# Designing a minibinder for the GINS protein SLD5

The target is the DNA replication complex GINS protein SLD5 from Agaricales.

Target sequence: MASASASASARARPASTAPILDTRQDDESPISQLTRHWINERHAPDILPAQEDLLASLLDHIRRQSDAVQLLRGEPSASEEEHIRIMLVQMEVERVKFIVRSYVRTRLFKIEKFARFIMTDTTIQTRITTAERAHASRHAHLTDRHFHTSVLQSLPETQSHLDDTPIFMPPMITKPDDSRAVFVHALRNCPPIRFHEDLTLEMKRGHISLMPFSFIEQLLVRGDVELL

Starting minibinder: SLRDILRFILSQDDIVIRFLVPTDDDYYLLVVHFKDGNVTMTLSRYDDDDDDNEEITITFPVDSDERRAIVEFILDYFGGYFGLDSFDD

Folding the sequences together gives this model.
């Protein structure tokens, strides 16, 4: 990546340099981008903005590659080189599928965990997809139904149902705890973080910090930092 | 895990690590900078009154064993303060 052109060069950087943890955001492949989003999602205490366009692009890519592999497998005269190429493409398809499933599974876990909160908060709904919101609604209804069923069976006297409405109103709604501390790695020099009225903190590329998630949320959305 | 963080920190010859700690009344910022076989630690205290900022800086040489011990201690201490996983994950 230290070559003269980011788009034209296939050359690796010089062997004498120490490893660099981060990758360049501007030239990052779609699968590397989704991997970073997956890792950020896994470490964040809140639900991060959905990467719908990236996910759709990757799914379309693997569909095209799977179709091409199917056609090539049907050729009776395929050379040994062609079989090796087919195997390599199939391995890449499986790697992409794994990352996509991992990302989606991580998000669904949070969607289910915070389902009731999602149904009441408009801000978090801007970060999730329509399908995820529908899933949250279904999950929240199932949880409420289970509670009502269990409570009704425990109170056979129907007289107390009218009197127990405040007591049997919804249980504690689990919400994301944005005050939880996270390890943050700066991918580039960051603008100042305001952590109190007149107090700011600047992270430079390569710095690691431990601080509450709420302080770095905007930097994370911008791609200036990643979670560890 | 804290062990992965430790491994990353120890792989860097020149690295800055920050711990921003909100307390009930104050904010504390610890900055640890490893460079050229030295460690520089700067502890800043920020009161709600902006006029009361305090800062203490120390610098001393460290070998690789001392560097590891310092990083392990600080990660364990702030990991415990923030309720993070232990090194034994």
């Amino acid at each position: 990546m230290a070559s003269a052109s980011a788009s034209a060069s296939a050359r690796a950087r010089p062997a004498s340099t120490a490893p660099i943890l981060d990758t360049r955001q501007d030239d990052e492949s779609p699968i590397s981008q989704l991997t970073r989003h997956w890792i950020n999602e896994r470490h964040a205490p809140d639900i991060l903005p959905a990467q719908e366009d990236l996910l759709a692009s990757l799914l379309d890519h693997i569909r095209r590659q799977s179709d091409a592999v199917q056609l090539l497998r049907g050729e009776p005269s395929a050379s040994e080189e062609e079989h090796i190429r087919i195997m390599l493409v199939q391995m890449e398809v499986e790697r992409v599928k794994f990352i996509v499933r991992s990302y989606v599974r991580t998000r669904l876990f949070k969607i289910e965990k915070f389902a009731r909160f999602i149904m009441t908060d408009t801000t978090i709904q801007t970060r999730i997809t329509t399908a995820e919101r529908a899933h949250a609604s279904r999950h929240a209804h199932l949880t409420d139904r289970h509670f009502h069923t269990s409570v009704l069976q425990s109170l056979p006297e129907t007289q107390s149902h009218l009197d127990d409405t405040p007591i049997f109103m919804p249980p504690m709604i689990t919400k994301p705890d944005d005050s939880r501390a996270v390890f943050v790695h700066a991918l580039r020099n960051c603008p100042p973080i305001r952590f109190h009225e007149d107090l700011t903190l600047e992270m430079k590329r390569g710095h690691i910090s431990l601080m509450p998630f709420s302080f770095i949320e905007q930097l994370l959305v911008r791609g200036d930092v990643e979670l560890l | 895990s804290l062990r992965d963080i430790l491994r990353f920190i120890l792989s860097q010859d020149d690295i800055v690590i920050r711990f921003l700690v909100p307390t009930d009344d104050d904010y504390y910022l610890l900055v640890v900078h490893f460079k050229d076989g030295n460690v520089t630690m700067t502890l800043s205290r920020y009161d709600d009154d902006d006029d009361d900022n305090e800062e203490i800086t120390i610098t001393f040489p460290v070998d690789s064993d001392e560097r590891r011990a310092i990083v392990e201690f600080i990660l364990d201490y702030f990991g415990g303060y923030f309720g993070l996983d232990s090194f034994d994950d």

Every structure and binding outcome here comes from computer prediction rather than measurement.

## The first strand and its flanks

The first variant is I17R/L84M. The binder's Ile17, on its first strand, rests against the target's Ile208, while Leu84, in a loop, touches the target's Phe183 and Leu210. The pair is predicted to impair binding severely, and the starting sequence remains the working design. No reliable pose emerges. Placing a charged arginine against a hydrophobic residue is a plausible cause.

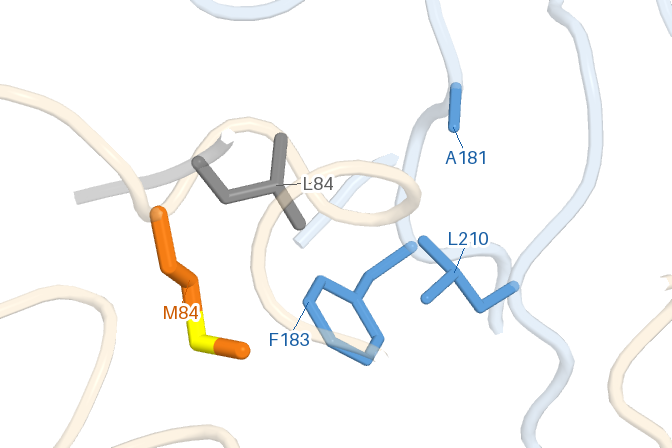
L84M overlaid on the earlier pose near Phe183 and Leu210, with the old side chain gray, the new one orange and target residues blue. Each close-up shows one of several predicted models, with close polar atoms joined by dashes; the text follows the consensus of the predictions, so the two can differ.

Y27H/F82L changes two binder aromatics: Tyr27, on the second strand against the target's Phe195 and His196, and Phe82, on the second helix against its Ala181 and Leu210. The modelled complex is much less stable, with no dependable pose. Both replacements are smaller and may cover too little surface.

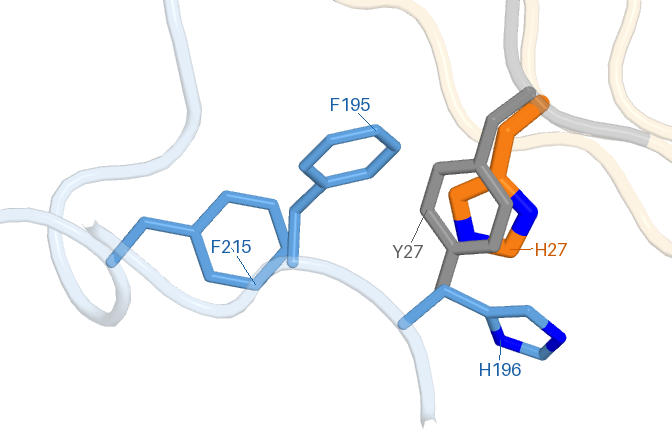
Y27H beside the target's Phe195, His196 and Phe215.

R18L/Y27W pairs another change at Tyr27 with one at Arg18, which lies against the target's Leu201, His207 and Ser209 and hydrogen-bonds to His207. This variant is predicted to bind more tightly and becomes the working design. Leu18 gives up that bond but keeps the packing, along with backbone hydrogen bonds to the target's Ile208 and Leu210. Trp27 keeps the old contacts and also reaches Phe215. Added hydrophobic packing may explain the gain, though neither mutation is tested alone.

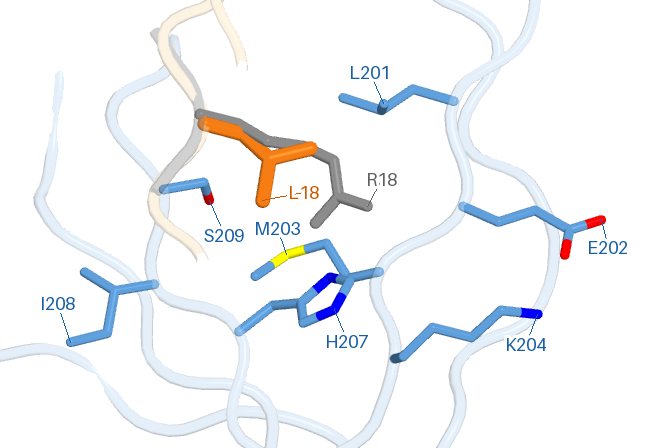
R18L among the target's Leu201, His207 and Ser209.

## The second helix and second strand

I17L/G79N/F82Y alters Ile17, against the target's Ile208, Phe82, against its Ala181 and Leu210, and Gly79, a helix residue with no steady contact. Predicted affinity is about the same, so the working design stands. Leu17 and Tyr82 keep their predecessors' partners, and Asn79 finds none. The pose shifts, and the binder's Tyr46 loses the target's Phe195.

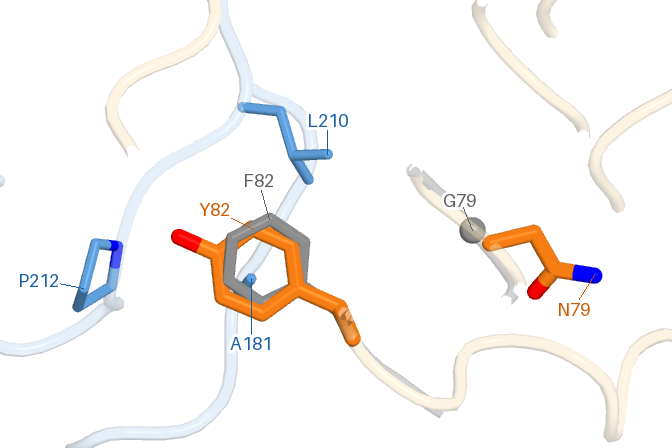
F82Y and G79N near the target's Ala181 and Leu210, with the old binder overlaid on the new pose.

V31T/G79N combines the Gly79 mutation with one at Val31, on the second strand. Neither residue consistently touches the target. The pair barely moves predicted binding and is not kept. Both new side chains also stay off the interface, which probably explains the tolerance.

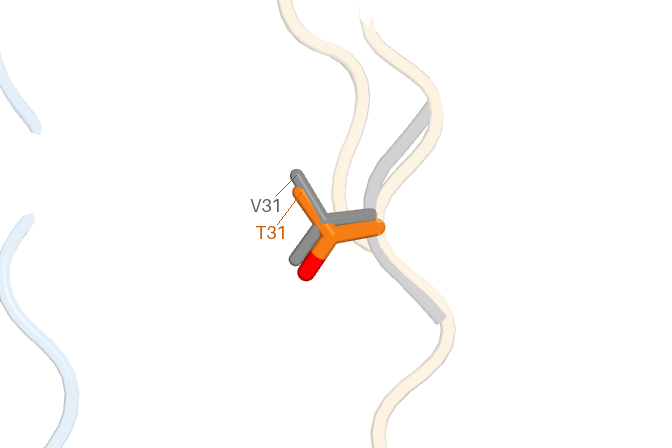
V31T, with no target residue close enough to draw.

## Along the paired strands

L18V/F19W/F82V changes Leu18, against the target's Leu201, His207 and Ser209, together with Phe19 and Phe82, which both touch its Leu210. The predicted complex is far less stable, and no convincing pose forms. Tryptophan may crowd Leu210, or the valines may leave gaps.

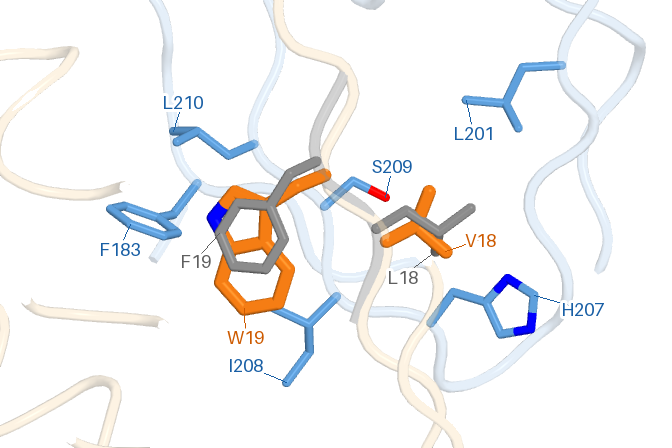
L18V and F19W near the target's His207, Ser209 and Leu210.

L2F/L18I/W27Q revisits Leu18 and also replaces Leu2, on the first helix against the target's Phe183, and Trp27, against its Phe195, His196 and Phe215. The variant is expected to bind more loosely and is dropped. It docks differently: Phe2 still meets Phe183, but Ile18 moves over to the target's Phe195, Met211, Pro212 and Phe215, losing its backbone bond to Ile208. Gln27 only grazes the target's Ser179. Removing the large ring may have released an anchor.

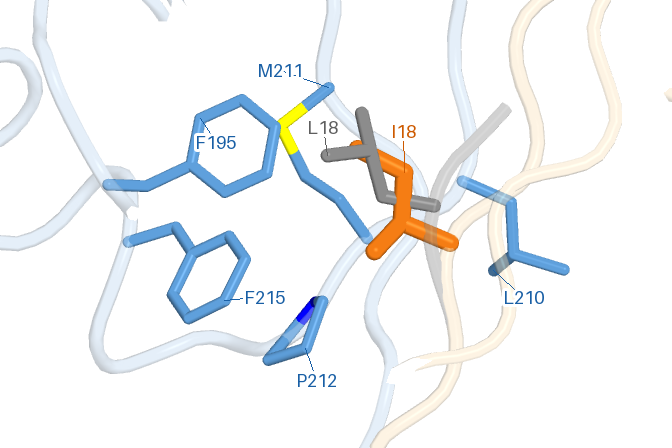
L18I near the target's Phe195, Met211 and Phe215, with the old binder overlaid on the new pose.

V16K/L29F/N53K replaces Val16, which packs against the target's His207 and backbone-bonds to Ile208, Leu29, which touches its Leu201, and Asn53, a loop residue without steady contacts. Predicted affinity falls sharply, leaving no trustworthy pose. Charge at 16 or bulk at 29 could be responsible.

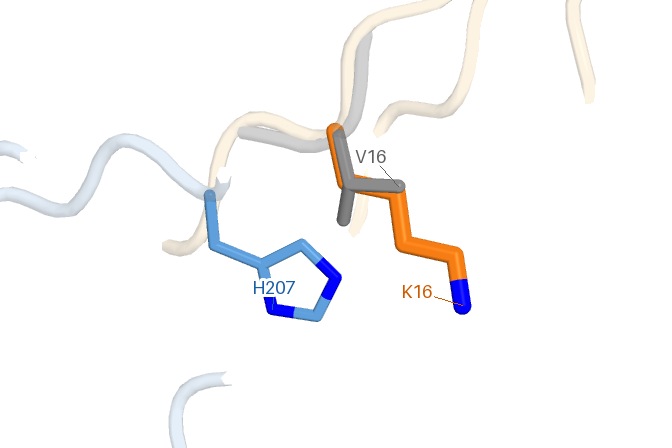
V16K beside the target's His207.

L18V/L20Y/N53Q changes Leu18 and Asn53 again, plus Leu20, which sits against the target's Phe195, Met211 and Phe215 and backbone-bonds to Leu210. The combination greatly impairs predicted binding. The backbone bonds survive in a shifted pose, but Val18 packs only against Ser209, and Tyr20 trades Phe215 for Pro212. The binder's Leu29 also loses the target's Leu201. Strand pairing apparently needs well-fitted side chains too.

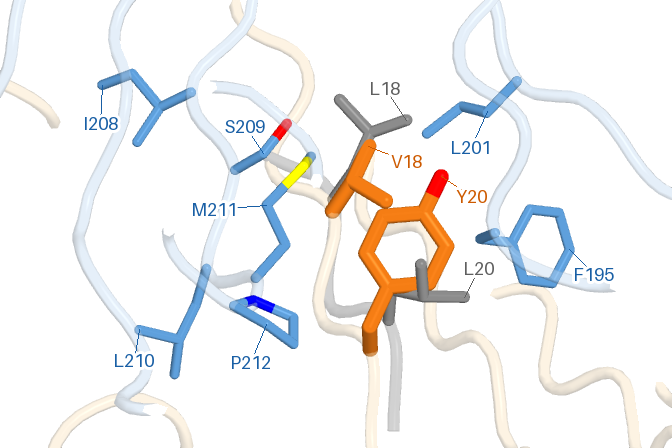
L20Y and L18V near the target's Phe195, Ser209, Met211 and Pro212.

V16L/L18T changes the two binder residues that pack against the target's His207. The modelled complex is less stable, so the working design stays. The pose shifts, with Leu16 keeping its contacts while Thr18 loses His207. Threonine is short and polar, and may cover this surface less well than leucine.

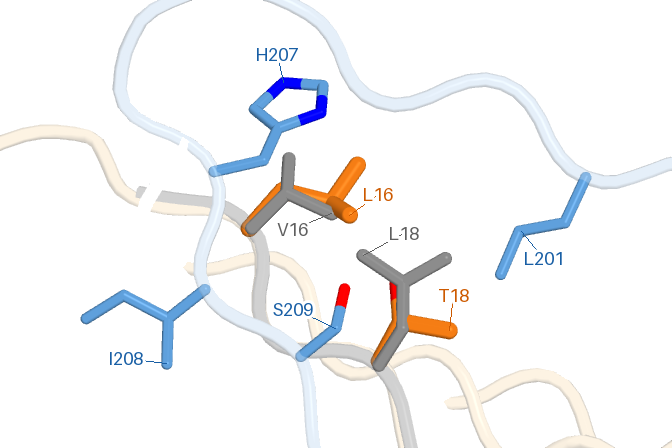
L18T and V16L near the target's His207 and Ser209, with the old binder overlaid on the new pose.

## Around Ile208 and Leu210

I17L/D50P/F82Y returns to Ile17, against the target's Ile208, and Phe82, against its Ala181 and Leu210, and also changes Asp50, a loop residue with no steady contact. This variant is predicted to bind more tightly and becomes the working design. The mutated positions keep the same contacts, while the binder's Leu20 takes over the target's Leu201 from Leu29. That does little to explain the gain. Since I17L and F82Y were neutral alongside G79N, Pro50 may help by stiffening its loop, but it is never tested alone.

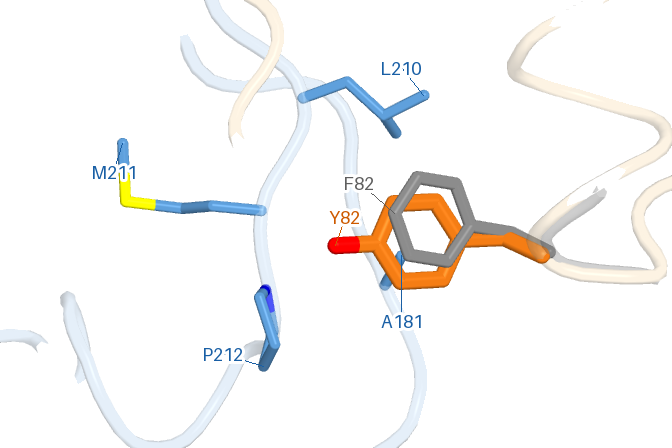
F82Y beside the target's Ala181 and Leu210.

I9M/W27F replaces Ile9, a first-helix residue that just brushes the target's Ile208, and Trp27, against its Phe195, His196 and Phe215. Predicted affinity decreases steeply. The binder docks differently, with Met9 against the target's Phe183, Ile208 and Ser209, and Phe27 leaving its aromatic partners for Ser179. Either a smaller ring cannot hold that site or methionine favors the other arrangement.

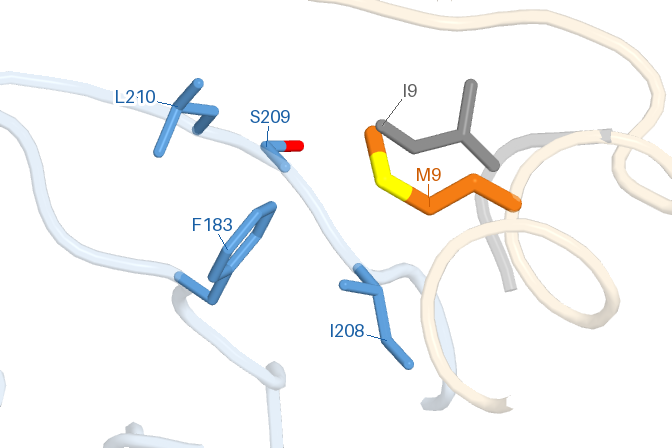
I9M near the target's Phe183, Ile208 and Ser209, with the old binder overlaid on the new pose.

V16G/L18T/F19L trims three strand residues: Val16 against the target's His207, Leu18, now against His207 and Ser209, and Phe19 against Leu210. The trio badly weakens predicted binding. The backbone bonds remain and Leu19 still meets Leu210, but neither Gly16 nor Thr18 packs against His207, and the binder's Leu20 loses Leu201 and Met211. Thinner packing and a more flexible strand are likely contributors.

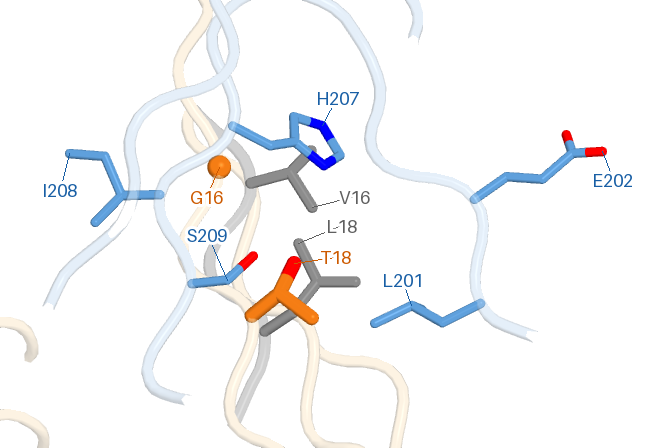
L18T and V16G near the target's Leu201, His207 and Ser209.

## The edges of the interface

D14E/G79N changes Asp14, in a loop without steady contacts, and Gly79, which now lightly touches the target's Leu210. The predicted complex is about equally stable, and the working design stands. Asn79 picks up the target's Phe183 as the binder's Leu84 loses it, perhaps an even trade.

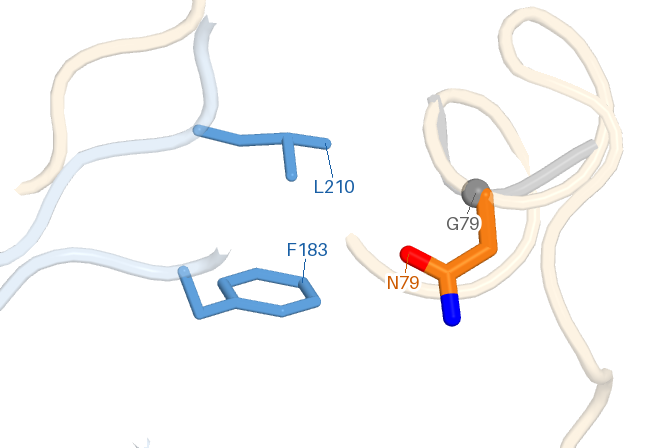
G79N near the target's Phe183 and Leu210.

L18M/Y46F replaces Leu18, against the target's His207 and Ser209, and Tyr46, on the third strand against its Phe195 and Leu199. The variant is predicted to bind much like the working design and is not adopted. Both new residues keep the same partners, suggesting that methionine can stand in for leucine and that the tyrosine hydroxyl is dispensable.

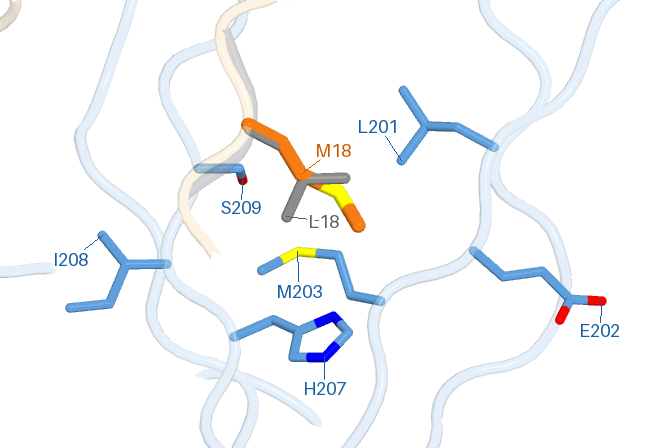
L18M among the target's Leu201, His207 and Ser209.

## What SLD5 wants from a binder

The best design carries I17L/R18L/Y27W/D50P/F82Y and is predicted to bind far better than the starting one.

Final sequence: SLRDILRFILSQDDIVLLFLVPTDDDWYLLVVHFKDGNVTMTLSRYDDDPDDNEEITITFPVDSDERRAIVEFILDYFGGYYGLDSFDD

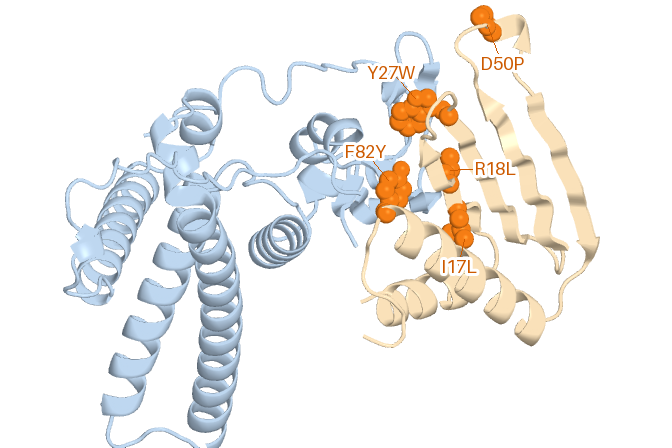
The final complex, with the target pale blue, the binder pale orange and the mutated side chains as orange spheres.

The predictions favor a binder strand whose residues 16, 18 and 20 form backbone bonds with the target's Ile208 and Leu210. Hydrophobic side chains line it: valine at 16, leucine or isoleucine at 17, leucine or methionine at 18, phenylalanine at 19 and leucine at 20.

On one flank, the models favor tryptophan at 27 against the target's Phe195, His196 and Phe215, with tyrosine or phenylalanine at 46. On the other, binder leucines 2, 75 and 84 and Ile5 cover the target's Phe183, Phe8 meets its His185 and Ile208, and tyrosine or phenylalanine at 82 covers its Ala181 and Leu210.

The predictions argue against positive charge at 16 or 17, beta-branched residues (valine, isoleucine, threonine) at 18, smaller side chains at 27 or 82, and replacing Phe19 or Leu20. Each appeared only alongside other mutations, so these warnings remain inferences.